The target is a homing endonuclease LAGLIDADG domain-containing protein from Pricia sp.

Target sequence: MEFITRCVKYGDMKKSDLNWLSGFLEGEGSFLKPSPSAPNTPKIVAITTDEDIIQRVALLLGVGYGEVGVARRKQNPHWKKSYGARKRGRGAVYLMKILYPLMGVRRKQQIKAAINAYDPNKSGIKINEVQVRDIRKRCGNGENQSVLANEYGLHRTTICKINRGHRWRGVV

Starting minibinder sequence: SKEEEYKFRLLILALFVNSPEGIEKMRKRLKEKGVEDPEKVIEEAKEINKEFGEIFGNTDPEDFDKFFPPF

All structures and binding effects described here were model predictions, not experimental findings.

## Variant 1

With Glu5Tyr + Ile55Lys in place, the binder was predicted to bind far worse than the starting design, the first incumbent. No reliable pose emerged. In the binder's first helix, Glu5 had hydrogen-bonded to the target's Lys15 backbone, while loop residue Ile55 had lain against the target's Lys97, Tyr100 and Lys112. A positive charge between those lysines was plausibly unfavorable.

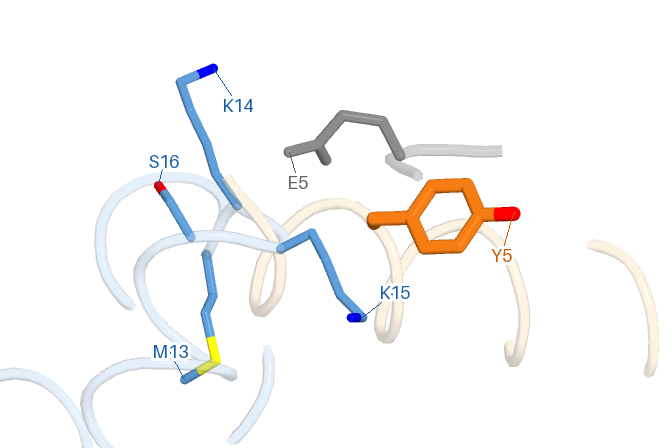
Glu5Tyr overlaid near target Met13, Lys14 and Lys15, with the old side chain gray, the new one orange and target residues blue. Each close-up shows one of several predicted models, with close polar atoms joined by dashes; a bond that most other predictions lack is treated as absent in the text.

## Variant 2

The predicted effect of Glu5Gln + Phe8Tyr + Phe56Gln on binding was a large reduction. Gln5 kept a hydrogen bond to the target's Lys15 backbone, but Tyr8 left the target's Ile98 and bonded to its Tyr10 backbone. Loop residue Gln56 only grazed target Lys97, losing the packing and backbone hydrogen bond of Phe56. New polar contacts apparently could not replace the lost ones.

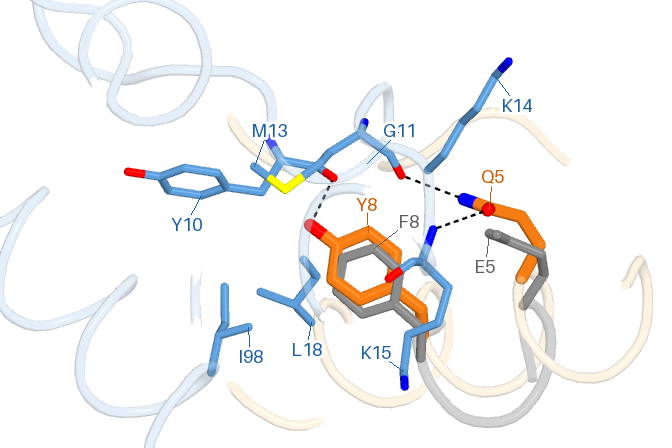
Phe8Tyr and Glu5Gln near target Tyr10, Met13, Lys15 and Ile98.

## Variant 3

Modelled binding by the Phe56Arg + Phe68Asn variant trailed far behind the incumbent's, and its placement was uncertain. Binder Phe68 had made no consistent target contact. Arg56 put a positive charge where a ring had rested against target Lys97, which may have caused repulsion.

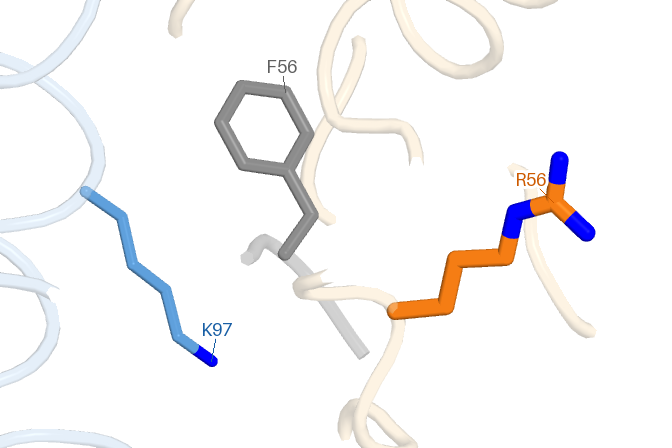
Phe56Arg overlaid beside target Lys97.

## Variant 4

When Glu4Thr + Asp63Asn entered the binder, predicted affinity fell sharply, leaving no dependable pose. Binder Glu4 had only brushed target Lys15, whereas loop residue Asp63 had formed a salt bridge with target Arg90 and a hydrogen bond with target Tyr94. Asparagine kept the shape but removed the charge, making the salt bridge the likelier loss.

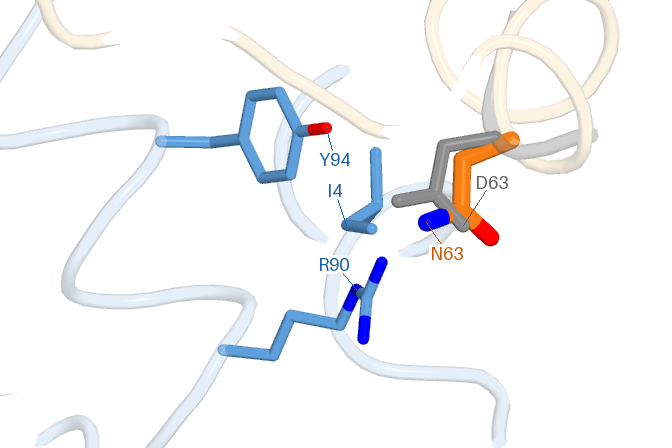
Asp63Asn overlaid near target Arg90 and Tyr94.

## Variant 5

With Ile55Pro + Asp60Asn + Asp63Ala in place, the binder was expected to bind much more weakly, and it could not be placed reliably. The edits removed two acidic groups near target Arg90, including its salt-bridge partner Asp63. Proline may also have distorted the binder's loop beside target Tyr100.

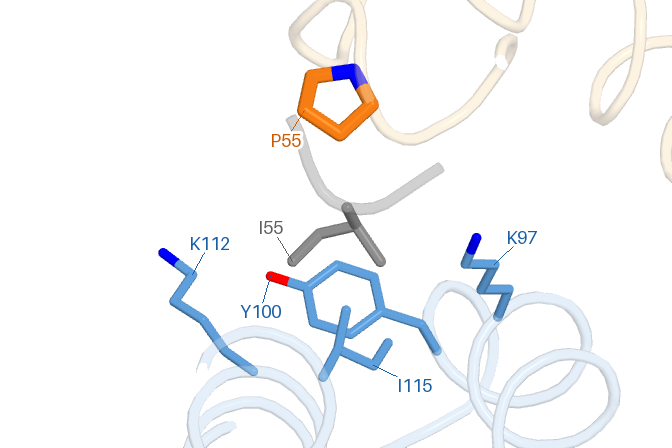
Ile55Pro overlaid near target Lys97, Tyr100 and Lys112.

## Variant 6

The computed effect of Leu11Tyr + Lys66Ser on binding was an improvement, and this variant became the incumbent. In the binder's first helix, Leu11 had packed against the target's Ile98 and Pro101. Tyr11 kept the proline contact and added a hydrogen bond to the target's Lys97 backbone, as suits a ring tipped with a hydroxyl. Ser66 touched the target only lightly.

The pose also shifted. Binder Phe8 exchanged target Met13 and Lys14 for Pro101 and Leu102, and binder Glu5 lost its hydrogen bond. Tyr11 seemed the likelier cause, although neither edit was tested alone.

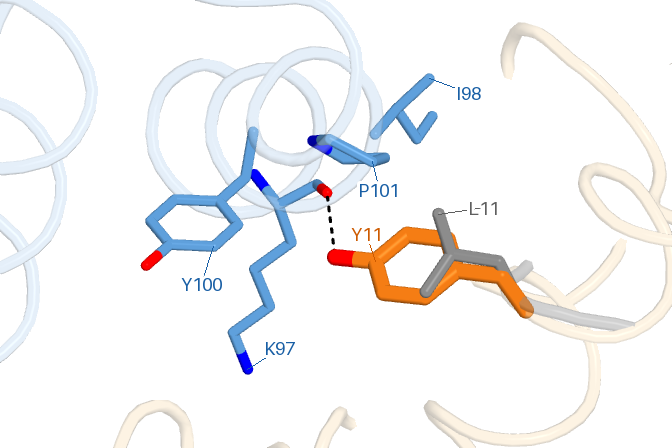
Leu11Tyr near target Lys97, Ile98 and Pro101, with the old binder laid onto the new pose.

## Variant 7

Predicted binding by the Phe8Tyr + Leu15Tyr + Phe16Leu variant fell far short of the incumbent's, with no trustworthy pose. These residues of the first helix had all touched the target: Phe8 at a largely nonpolar patch around Leu18, Ile98 and Leu102, Leu15 at Lys97, and Phe16 at Tyr94. A hydroxyl at position 8 may have suited that patch poorly, but the other edits also changed the helix's fit.

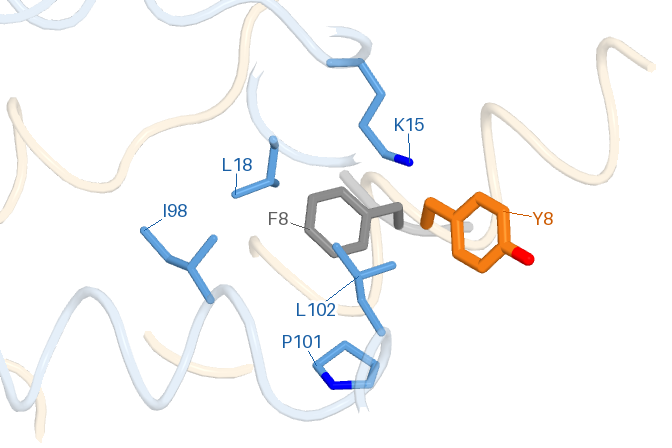
Phe8Tyr overlaid near target Leu18, Ile98, Pro101 and Leu102.

## Variant 8

When Glu5Leu + Phe8Asn + Phe68Arg were introduced, modelled affinity dropped steeply and the pose became uncertain. Binder Glu5 had by then made little contact. Small, polar Asn8 probably left the target's nonpolar patch uncovered, while Arg68 brought a like charge to where Phe68 had come to rest on target Lys15.

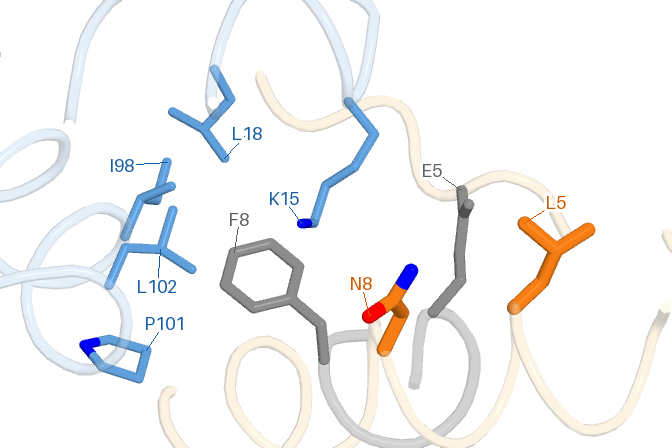
Phe8Asn and Glu5Leu overlaid near target Lys15, Leu18 and Ile98.

## Variant 9

With Ile55Trp + Asn58Tyr + Glu62Ser in place, the binder was predicted to bind better, and it replaced the incumbent. Ile55 had retained contact only with target Lys112, whereas Trp55 spanned the target's Tyr100, Lys112, Ile115 and Asn116. Its broad ring plausibly covered this helical surface better, although binder Phe52 and Phe56 gave up their contacts with Tyr100.

Tyr58 preserved the bond from the binder's backbone to target Lys97. Ser62 hydrogen-bonded to target Arg90, where Glu62 had had no regular partner. Binder Phe68 also gained contacts with target Tyr94 and Ile98, so the gain could not be assigned to one edit.

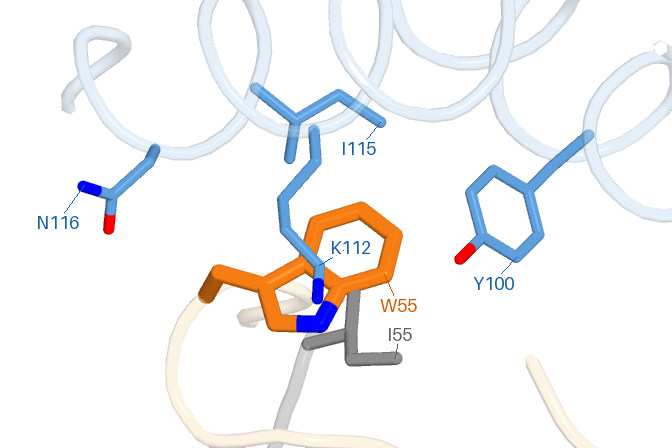
Ile55Trp against target Tyr100, Lys112, Ile115 and Asn116.

## Variant 10

The modelled effect of Tyr11Leu + Trp55Ile + Pro69Lys on binding was a large reduction. Leu11 lost the hydrogen bond to the target's Lys97 backbone, and Ile55 did not reach target Ile115 or Asn116. Lys69 gave up the proline's contact with target Asp12. The pose shifted, returning binder Glu5 and Phe8 toward their starting contacts. This supported a role for the two aromatic residues without separating them from Pro69.

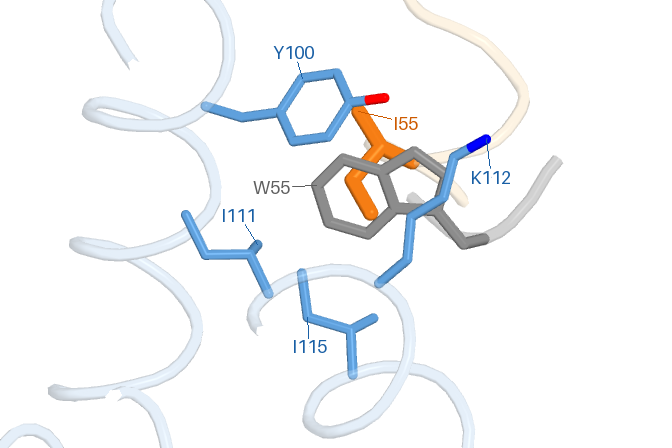
Trp55Ile near target Tyr100, Lys112 and Ile115, with the old binder laid onto the new pose.

## Variant 11

Computed binding by the Trp55Gln + Phe56Asp variant was far below the incumbent's, and no clear pose was found. The binder's loop lost the rings that had covered target Tyr100, Ile115 and Lys97. Aspartate could in principle pair with lysine, but this surface appeared to favor nonpolar packing, including along the lysine's carbon chain.

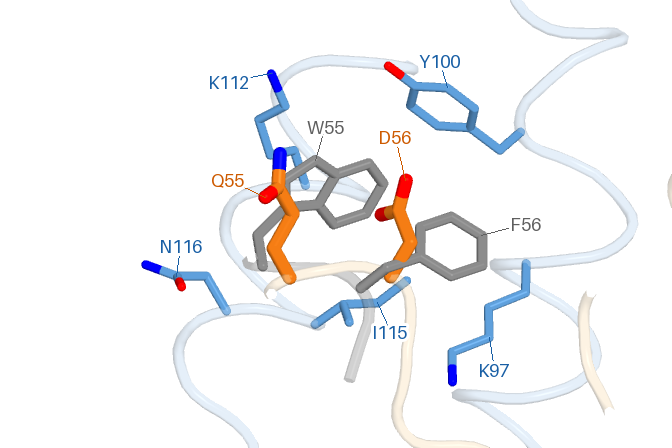
Trp55Gln and Phe56Asp overlaid near target Lys97, Tyr100 and Ile115.

## Variant 12

When Glu5Gln + Phe8His + Tyr11Phe were made, predicted affinity declined greatly, without a credible pose. Phe11 lacked the hydroxyl that could bond to the target's Lys97 backbone, and His8 offered a smaller, more polar ring to target Ile98 and Leu102. Either could have mattered more than the edit at the binder's peripheral Glu5.

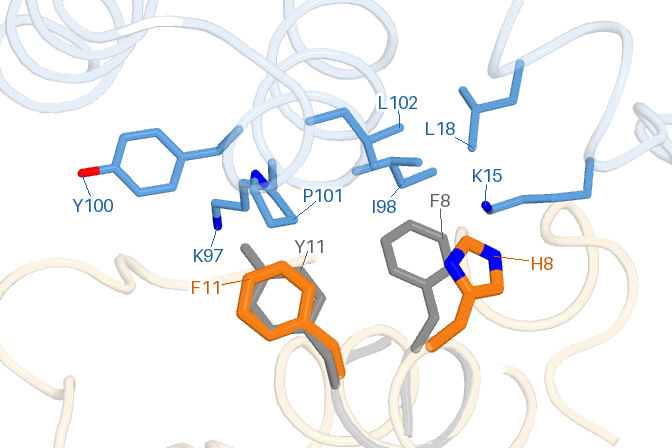
Phe8His and Tyr11Phe overlaid near target Lys97, Ile98, Pro101 and Leu102.

## Variant 13

With Phe56Gln + Asp63Tyr in place, the binder was expected to bind far worse, and its position was unresolved. Gln56 removed the ring lying on target Lys97, and bulky, neutral Tyr63 could not form the salt bridge with target Arg90. Both losses echoed earlier variants.

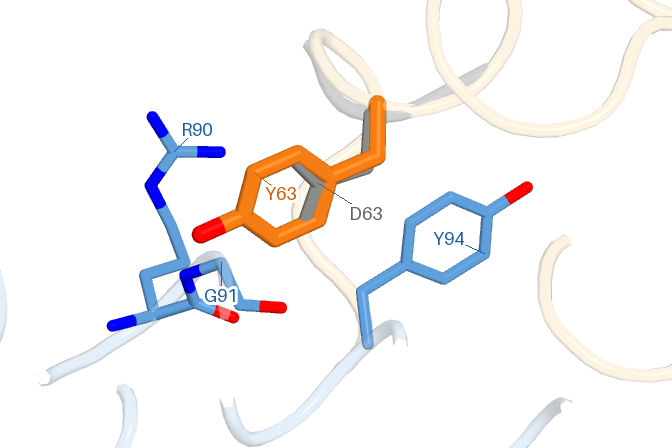
Asp63Tyr overlaid near target Arg90, Gly91 and Tyr94.

## Variant 14

The predicted effect of Asp60Asn + Pro70Asp on binding was a steep reduction, with no convincing pose. Binder Asp60 had lain against target Arg90, and Pro70 had only skimmed target Tyr94. Lost charge attraction or a looser tail might have contributed, but such modest contacts did not explain the size of the drop.

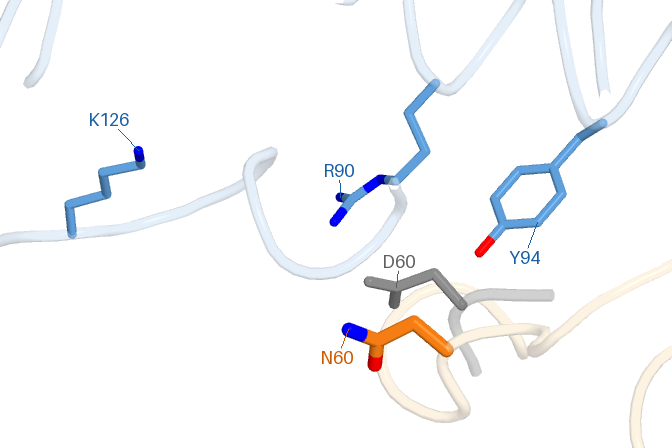
Asp60Asn near target Arg90 and Tyr94.

## Variant 15

Modelled binding by the Pro69Ala + Pro70Gly variant lagged far behind the incumbent's, and the pose was unreliable. Binder Pro69 had rested on target Asp12, while Pro70 had made little contact. Because proline restricts the backbone, the pair may have held the neighboring Phe67 and Phe68 in position.

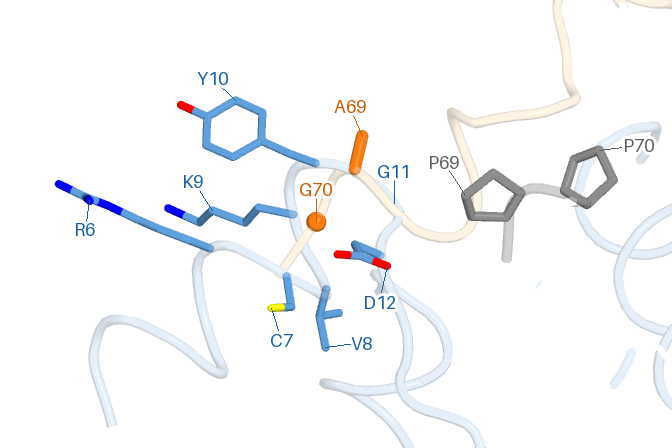
Pro69Ala and Pro70Gly overlaid near target Tyr10, Gly11 and Asp12.

## Variant 16

When Tyr11Ile + Trp55Asn were placed in the binder, computed affinity fell heavily, and no firm pose remained. The side chain of Ile11 could not hydrogen-bond to the target's Lys97 backbone, and Asn55 was probably too small and polar to span target Tyr100 and Ile115.

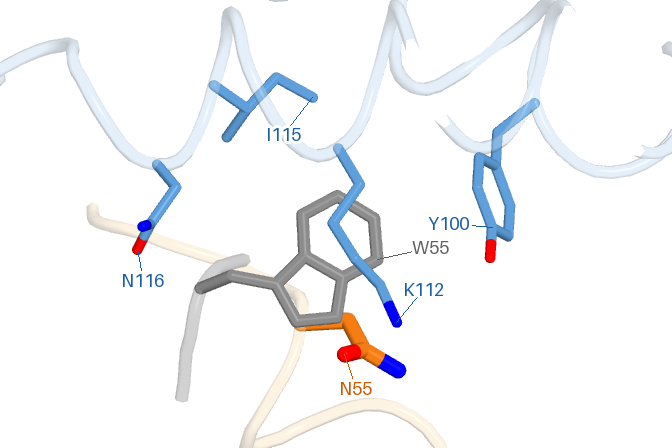
Trp55Asn overlaid near target Tyr100, Lys112, Ile115 and Asn116.

## Variant 17

With Glu5Ile + Thr59Ala in place, the binder was predicted to bind far worse and could not be positioned with confidence. Binder Glu5 had scarcely met the target, but loop residue Thr59 had packed against target Tyr94 and hydrogen-bonded to target Lys97. Alanine lacked both its bulk and its hydroxyl, making this edit the likelier cause.

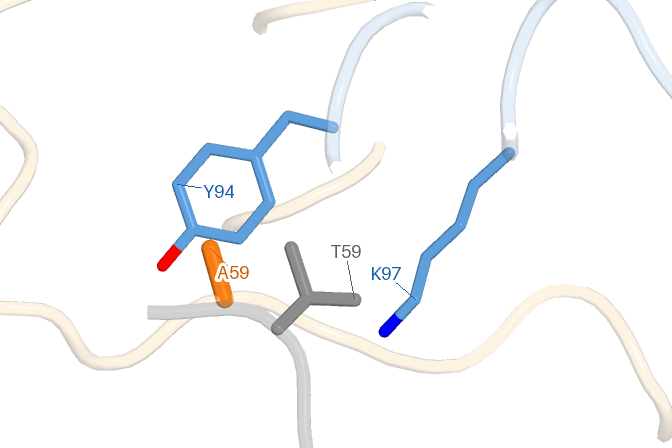
Thr59Ala near target Tyr94 and Lys97.

## What the predictions favored

The best design was variant 9, which carried Leu11Tyr + Ile55Trp + Asn58Tyr + Glu62Ser + Lys66Ser. It was predicted, with a confidently modelled interface, to bind far better than the starting design.

Final sequence: SKEEEYKFRLYILALFVNSPEGIEKMRKRLKEKGVEDPEKVIEEAKEINKEFGEWFGYTDPSDFDSFFPPF

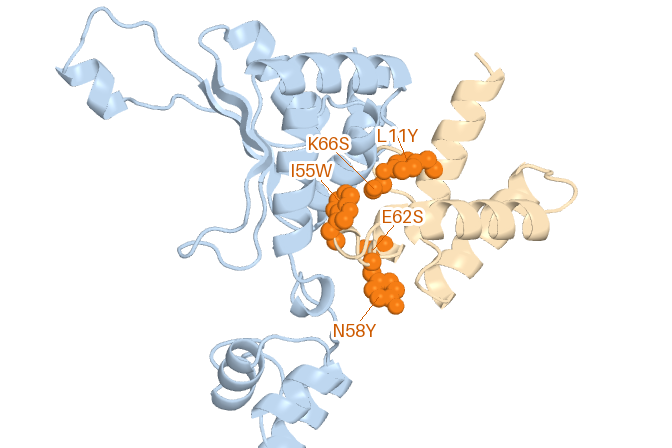
The final complex, with the target pale blue, the binder pale orange and side chains differing from the start as orange spheres.

Because edits always came in groups, the preferences at each position remained inferences. In the binder's first helix, the predictions favored phenylalanine at 8 for the target's nonpolar patch around Ile98, and tyrosine at 11 to bond to its Lys97 backbone. Leu15 and Phe16 added packing against target Tyr94.

In the binder's loop, they favored tryptophan at 55 across target Tyr100 and Ile115, phenylalanine at 56 and threonine at 59 beside target Lys97, and Asp60, Ser62 and Asp63 around target Arg90. The tail supplied Phe67 and Phe68 against target Met13, Tyr94 and Ile98, followed by two rigid prolines.

The changes to avoid were smaller or more polar replacements for the interface rings, positive charges beside the target's lysines, removal of the acidic groups near its Arg90, and loss of the tail's prolines.